# Substitutions in a minibinder against elongation factor P

The target is elongation factor P from Eubacteriales.

Target sequence: MDNDTYEQFPIRGDIIGDNVRFLKEGTICQVVSHQGEIFLVELPIKVELLVTVCEPAVKGDTATNATKLATVETGAEIRVPLFINQDDVIRIDTRDGQYEERVRN

Starting minibinder: SLRRRKITNVMRKIVKGGKKIVKEFPENRAYRPDLDMYERVLYLLEDPTFDLEFWKDVIEFFMNSSKYRLEKNSAPTAKKIIRLIDEFISLLRQ

Folding the sequences together gives this model.
């Protein structure tokens, strides 16, 4: 539900683009509308998403460029540092889709 | 108004730059959606019934997000679009 402009509306997928992969219920988005139509939608710069699938790091992995794939609650796959685990909450920069940090609490 | 016409003209230049950077860097997946956004902003600006003053802060937010993505590219085309975005935002803030 987008409420930056206080509008509730169905959103066409071609307007959101690839960033839809970071959109969960309750996310507050920036939108522009005109004459009852939505023209622009952007997620907040930072979103915090739960990691739902993430394989444990293998003991002995080297630190050279070591990252792994994690799936978050919206279904998106994101590369994360090896210390990230299932059920962690991570902060993602929606402008480039990159992992930023693990959120505590 | 004269200010709105200047804003619209700068956006036309940004759209032209966006078309060029999509062509120059087809592997960067961010540039096509940004170009689509520029074109939609231009469409709104060219509609005299669009309430620019009501929406200008949100439009500025979109343009700053695009600028952030462009700042990672050192090509002359990217730098030119960044300068045009700065001009666009300056005019919005008047």
């Amino acid at each position: 539900m987008d409420n930056d402009t206080y509008e509730q509306f169905p959103i066409r997928g071609d307007i959101i683009g690839d960033n839809v992969r970071f959109l969960k219920e309750g996310t507050i988005c920036q939108v522009v509308s005109h004459q009852g139509e939505i023209f622009l939608v952007e997620l907040p710069i930072k979103v915090e998403l739960l990691v739902t699938v993430c394989e444990p790091a293998v003991k002995g992995d080297t630190a050279t460029n070591a990252t792994k794939l994690a799936t978050v609650e919206t279904g998106a796959e994101i590369r994360v540092p090896l210390f990230i685990n299932q059920d962690d909450v991570i902060r993602i920069d929606t402008r480039d889709g990159q992992y930023e940090e693990r959120v505590r609490n | 108004s004269l200010r709105r016409r200047k804003i619209t003209n700068v956006m036309r230049k940004i759209v032209k730059g966006g078309k060029k950077i999509v062509k120059e860097f087809p592997e960067n997946r961010a540039y096509r959606p940004d170009l689509d956004m520029y074109e939609r902003v231009l469409y709104l600006l060219e509609d005299p019934t669009f309430d620019l003053e009501f929406w200008k802060d949100v439009i500025e937010f979109f343009m700053n997000s695009s600028k952030y993505r462009l700042e990672k590219n050192s090509a002359p085309t990217a730098k030119k679009i960044i300068r045009l975005i700065d001009e666009f935002i300056s005019l919005l803030r008047q």

Every structure here is predicted, and every binding outcome is computed from the modelled interface rather than measured.

## Round 1: L44M

The predicted effect of L44M on binding is negative. Binder Leu44, in helix 2, rests against target His34 and Phe39, two strand residues. With methionine there, the complex has no reliable predicted arrangement, so contacts cannot be compared. The branched leucine may fit these rings better than a flexible chain does, and it stays.

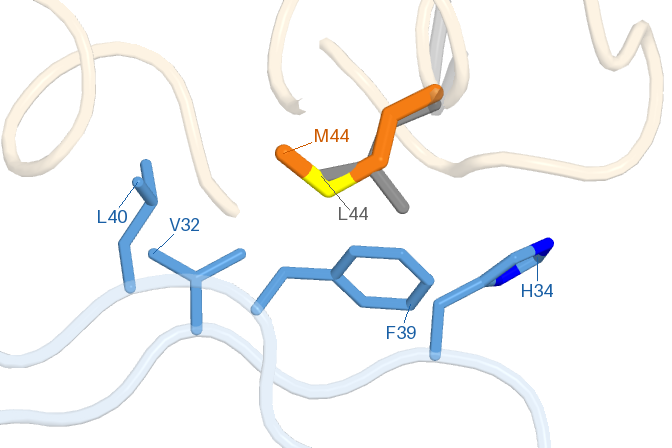
L44M near target His34 and Phe39, with the old side chain gray, the new one orange and target residues blue. Here and below, any dashes link polar atoms that lie close in one sampled model; the text counts only contacts that most of the models share.

## Round 2: P33Q

Predicted affinity after P33Q stands above that of the current lead, still the starting design. Binder Pro33, in helix 2, has no lasting contact with the target. Gln33 lies against target Gly17 and Asp18 and hydrogen-bonds to both the backbone and side chain of Asp18. These bonds probably outweigh the one binder Arg40 loses to the backbone of target Phe39. P33Q is carried forward.

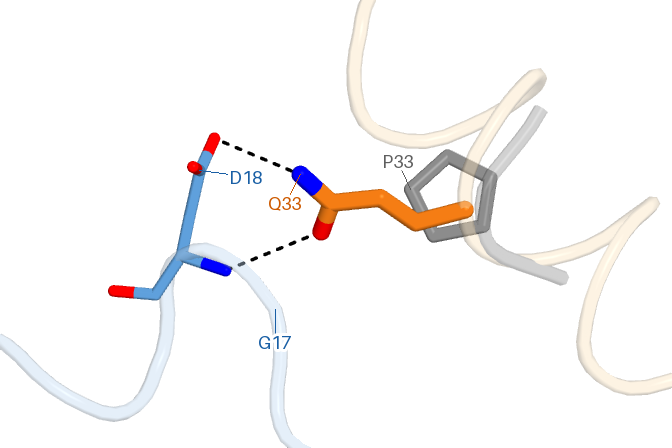
P33Q beside target Gly17 and Asp18.

## Round 3: F61Q

Owing to F61Q, the modelled complex strengthens. In helix 3, binder Phe61 touches target Glu42 and Ile45, whereas Gln61 touches only Glu42. Binder Met37 and Val58 gain contacts with target Ile15 and Gln30, respectively, while binder Thr49 loses its hydrogen bond to target His34 and binder Phe62 leaves target Val41. An amide may be a better neighbour for the acidic Glu42, though these mixed changes offer no clear explanation. F61Q joins the current lead.

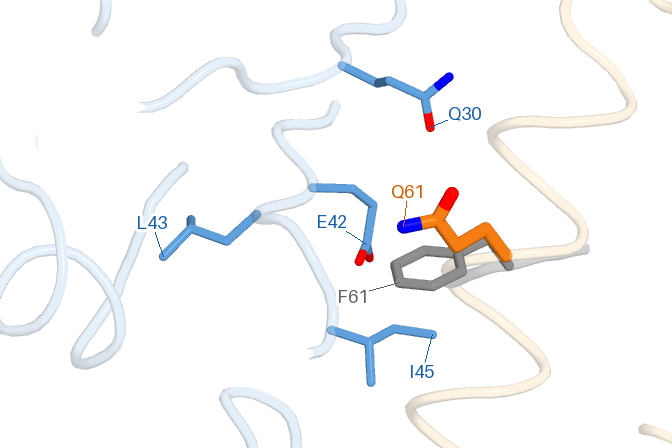
F61Q beside target Glu42 and Ile45.

## Round 4: D47Y

As long as D47Y is included, the binder is expected to fall far short of the current lead. Asp47, in the binder loop between helices 2 and 3, hydrogen-bonds to target His34. Tyr47 only grazes that histidine, and binder Thr49 loses its bond to target Gln35. The bulky ring seems to upset the loop's polar contacts, and Asp47 is retained.

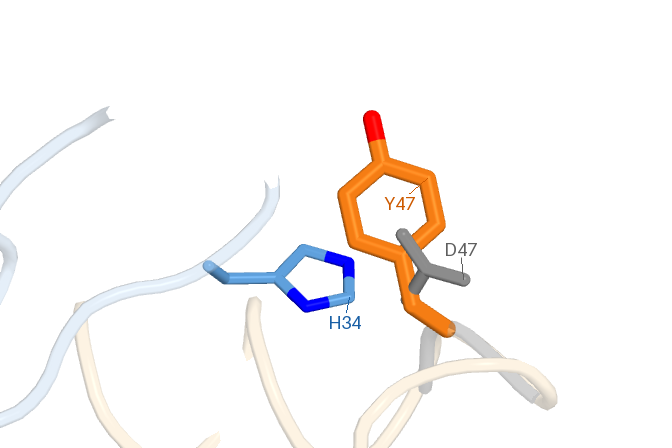
D47Y beside target His34.

## Round 5: F50Q

The computed effect of F50Q on binding is strongly negative. Phe50, in the same binder loop, covers target Val32 and His34. The glutamine variant cannot be placed on the target with confidence. A polar amide is probably a poor replacement for the ring's broad nonpolar face, and Phe50 stays.

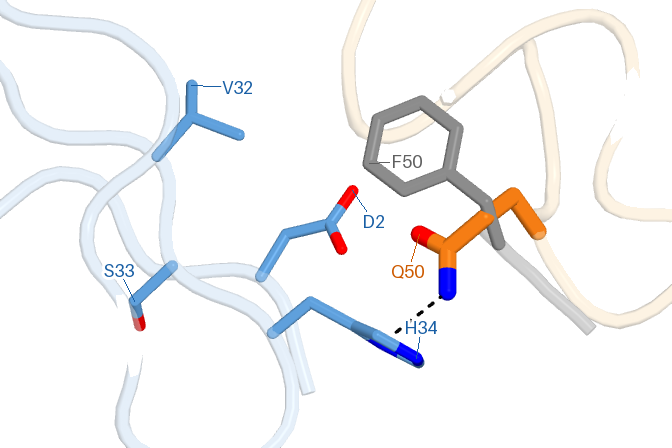
F50Q near target Val32, Ser33 and His34.

## Round 6: S65Q

Modelled affinity after S65Q stands below that of the current lead. Binder Ser65, in helix 3, touches target Arg95. Gln65 keeps this contact and adds packing and a hydrogen bond with target Glu42. However, the surrounding changes of round 3 reverse: contacts with target His34 and Val41 return, and those gained with Ile15 and Gln30 disappear. The longer chain may shift the binder at a cost the new bond cannot repay. Ser65 is kept.

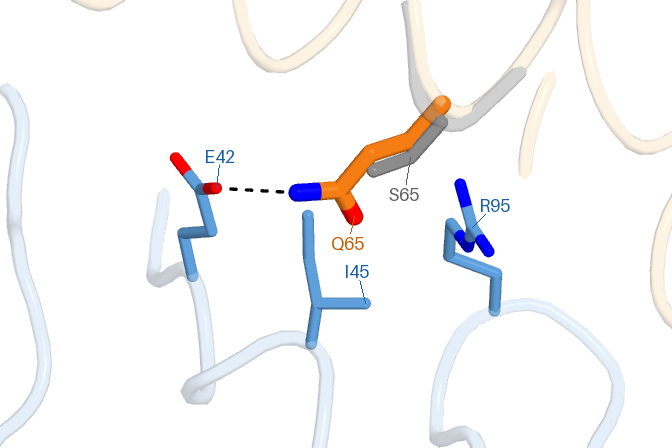
S65Q near target Glu42 and Arg95.

## Round 7: R40M

With R40M, the complex is predicted to weaken. Binder Arg40, in helix 2, lies against target Ile15 and Phe39 and forms a salt bridge with target Asp14. Met40 preserves the packing but has no charge to pair, and binder Val41 loses contact with target Leu40. The missing charge is a likely cause, and Arg40 remains.

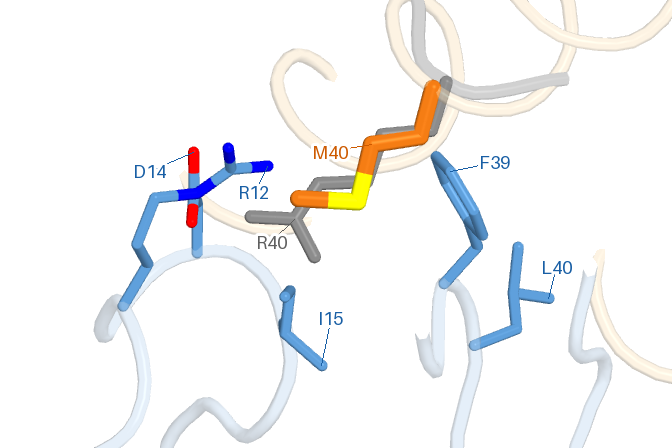
R40M near target Asp14, Ile15 and Phe39.

## Round 8: F50N

A binder carrying F50N is expected to underperform the current lead by a wide margin. As with glutamine, removing the ring that covers target Val32 and His34 leaves no dependable model of the complex. Amides of both lengths fare badly, suggesting that this site needs nonpolar bulk. Phe50 stays.

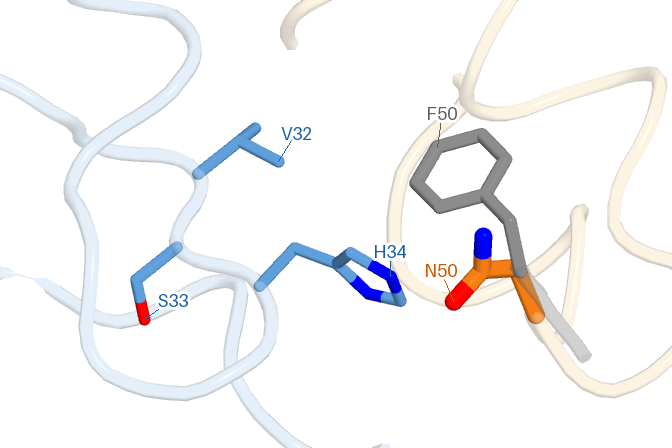
F50N near target Val32, Ser33 and His34.

## Round 9: M37K

The predicted effect of M37K on binding is strongly positive. Binder Met37, in helix 2, contacts target Ile15 and Leu40. Lys37 gives up Ile15, stays against Leu40 and forms a salt bridge with target Glu42. Lysine appears to suit a site where a nonpolar residue adjoins an acid, offering a hydrocarbon stem to one and a charged tip to the other. M37K joins P33Q/F61Q in the current lead.

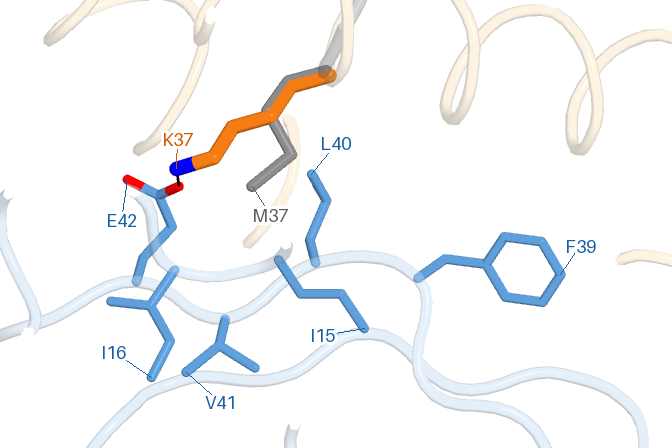
M37K near target Ile15, Leu40 and Glu42.

## Round 10: Q33K

Computed affinity after Q33K falls below that of the current lead. Binder Lys33 still touches target Gly17 but loses the packing and hydrogen bonds that Gln33 makes with target Asp18. No salt bridge replaces them, so the amide's geometry seems to matter more here than an opposite charge. A new bond from binder Gln61 to the backbone of target Leu43 does not compensate, and Gln33 is kept.

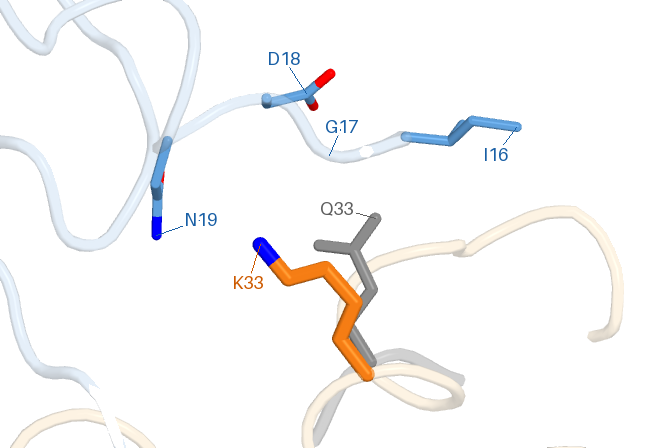
Q33K beside target Gly17 and Asp18.

## Round 11: Y68A

Owing to Y68A, the modelled complex weakens. Binder Tyr68, in helix 3, lies across Arg95 and Asp96 in a target loop. Ala68 reaches only Arg95, and the smaller contact surface probably explains the decline. Tyr68 remains.

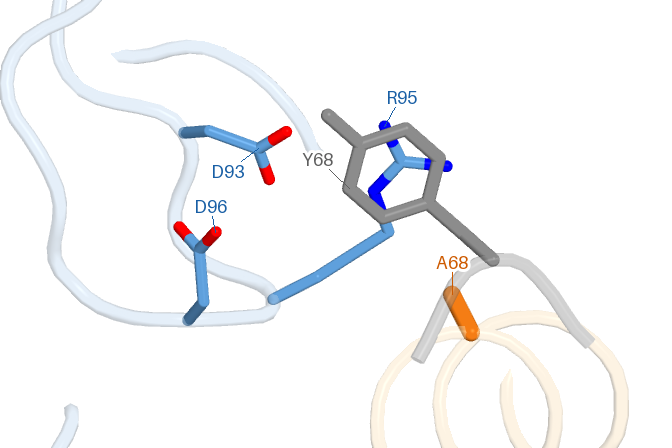
Y68A near target Arg95 and Asp96.

## Round 12: F62K

As long as F62K is included, the binder is predicted to trail far behind the current lead. Binder Phe62, in helix 3, rests against target Glu42. Lys62 does too and adds a salt bridge, but binder Lys37 loses its own bridge to that glutamate. Binder Arg40 and Lys72 also lose packing with target Phe39 and Asp96, respectively. Lys62 and Lys37 plausibly compete for one carboxylate, and Phe62 is retained.

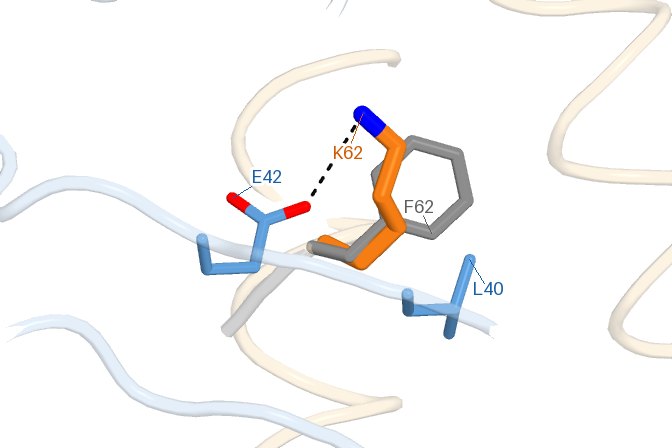
F62K beside target Leu40 and Glu42.

## Round 13: Y68E

The computed effect of Y68E on binding is strongly negative. Like alanine, binder Glu68 contacts target Arg95 but not Asp96. Its larger penalty may reflect repulsion from target Asp93 and Asp96, with no salt bridge to Arg95 in return. Tyr68 stays.

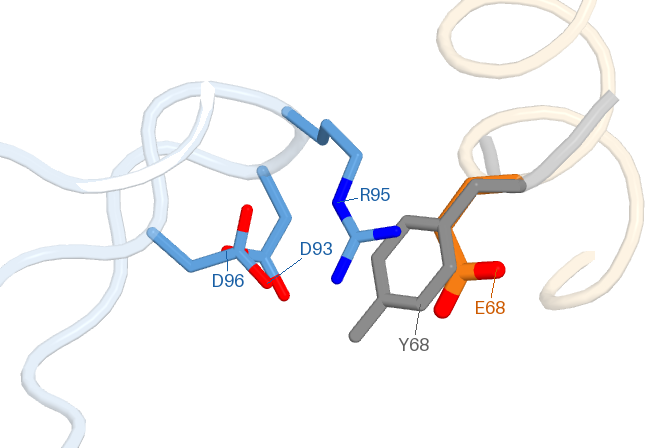
Y68E near target Asp93, Arg95 and Asp96.

## Round 14: Y68F

Predicted affinity after Y68F stands about level with that of the current lead. Binder Phe68 covers target Arg95 and Asp96 as tyrosine does. Together with the alanine and glutamate variants, this suggests that the ring matters and the hydroxyl adds little. The current lead keeps Tyr68.

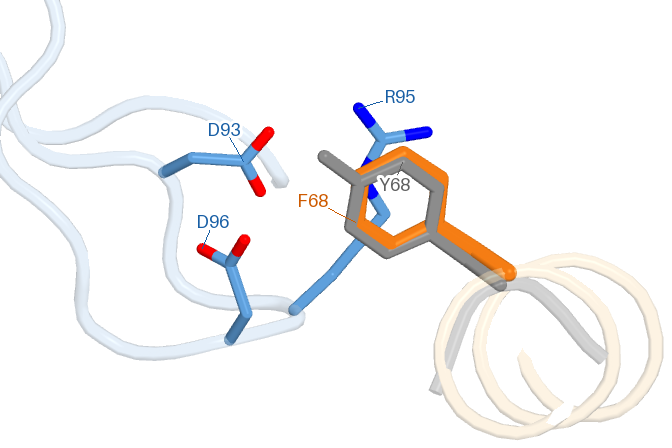
Y68F near target Arg95 and Asp96.

## Round 15: L44F

With L44F, the modelled complex weakens sharply. Binder Phe44 touches target His34 and Phe39, as leucine does. Binder Tyr43 loses contact with Phe39, while binder Thr49, Phe50 and Phe62 each gain a target contact. The larger ring may crowd its neighbours, but the contacts do not explain so large a drop. Leu44 is kept.

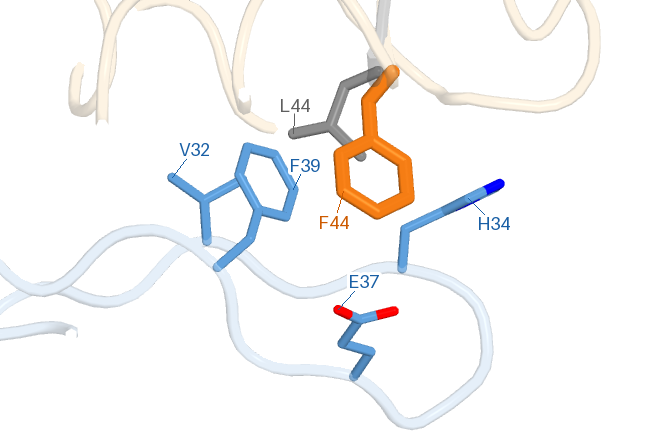
L44F near target His34 and Phe39.

## Round 16: L44V

A binder carrying L44V is expected to underperform the current lead. Binder Val44 still meets target His34 and Phe39, and binder Asp47, Gln61 and Phe62 even gain contacts, so the cause is not evident. Valine is shorter and less suited to a helix than leucine, and either could matter. Leu44 remains.

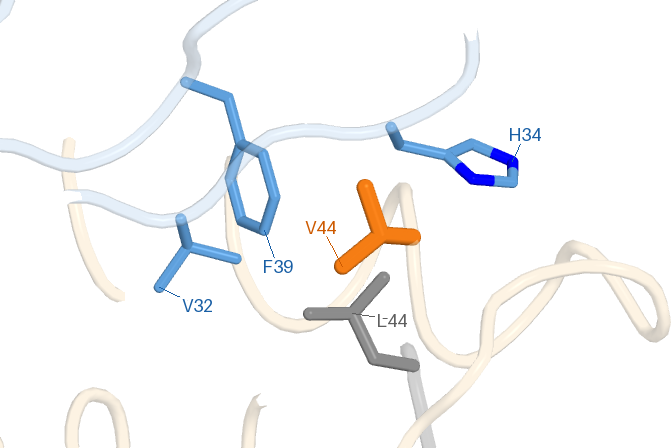
L44V near target Val32, His34 and Phe39.

## Round 17: L44R

The predicted effect of L44R on binding is negative. Binder Arg44 keeps leucine's contacts with target His34 and Phe39 and adds a salt bridge to target Glu37. Its neighbours rearrange as they do with phenylalanine, and binder Thr49 also loses its bond to target Gln35. All the replacements tried here rank below leucine, which suggests that its shape matters more than an added charge pair. Leu44 stays.

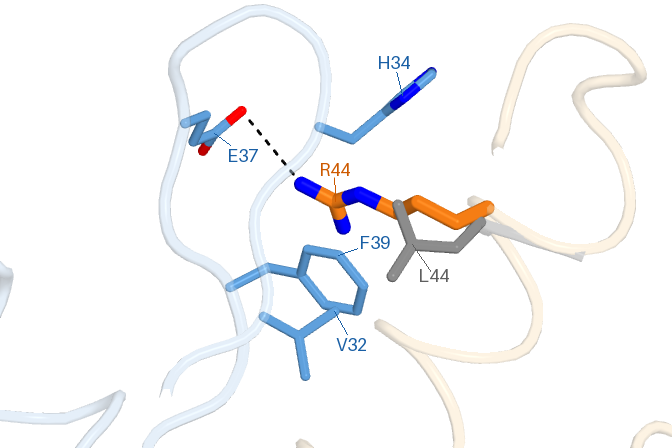
L44R near target His34, Glu37 and Phe39.

## Round 18: F54Y

With F54Y, the complex is predicted to hold about as well as before. Binder Phe54, in helix 3, has no persistent target contact, and Tyr54 merely brushes target Asp2. The position seems peripheral to the interface, and Phe54 is retained.

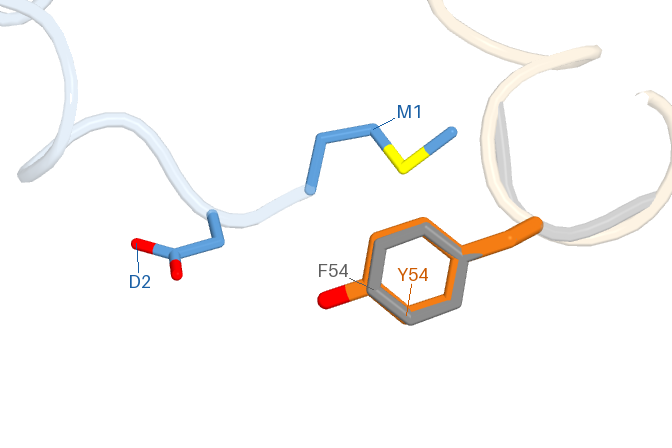
F54Y near target Met1 and Asp2.

## The resulting design

The best design in the series is P33Q/M37K/F61Q, with predicted binding far better than that of the start.

Final sequence: SLRRRKITNVMRKIVKGGKKIVKEFPENRAYRQDLDKYERVLYLLEDPTFDLEFWKDVIEQFMNSSKYRLEKNSAPTAKKIIRLIDEFISLLRQ

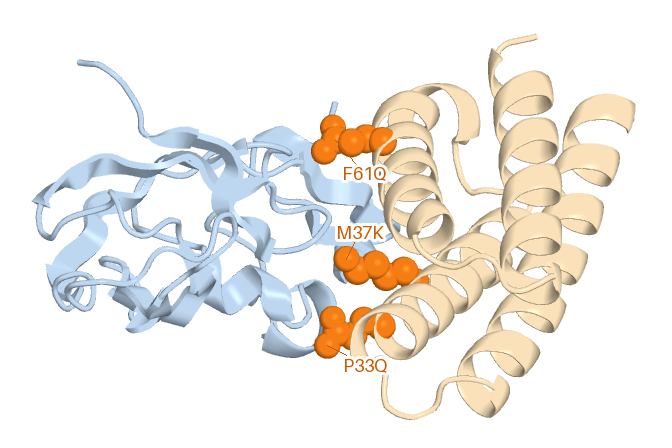
The final complex, with the target pale blue, the binder pale orange and the P33Q/M37K/F61Q side chains as orange spheres.

## What the target wants from a binder

The predictions favor close nonpolar packing on the target strands that carry Val32, His34 and Phe39. Binder position 44 does best with leucine and position 50 with phenylalanine. Binder Tyr43, Trp55 and Val58 also cover this surface, although no round varies them. Beside it, the short Asp47 of the binder is preferred to tyrosine as a partner for target His34.

Around this patch, the models favor well-placed partners for the target's acids: glutamine at binder position 33 for Asp18, and lysine at 37 for Glu42. Arginine is preferred at 40, although its bridge to target Asp14 is absent from the final model. Along binder helix 3, the favored residues are glutamine at 61, phenylalanine at 62, a small serine at 65, and tyrosine or phenylalanine at 68 over target Arg95 and Asp96. Binder Arg29, Arg69 and Lys72, all unvaried, add polar contacts with target Asp18, Arg95 and Asp96, respectively.

On the binder, the predictions disfavor amides at 50, lysine at 33, a second lysine at 62 facing target Glu42, and a small or acidic residue at 68. They also caution against lengthening a side chain just to gain a bond, since Gln65 and Arg44 each add one yet lower predicted binding.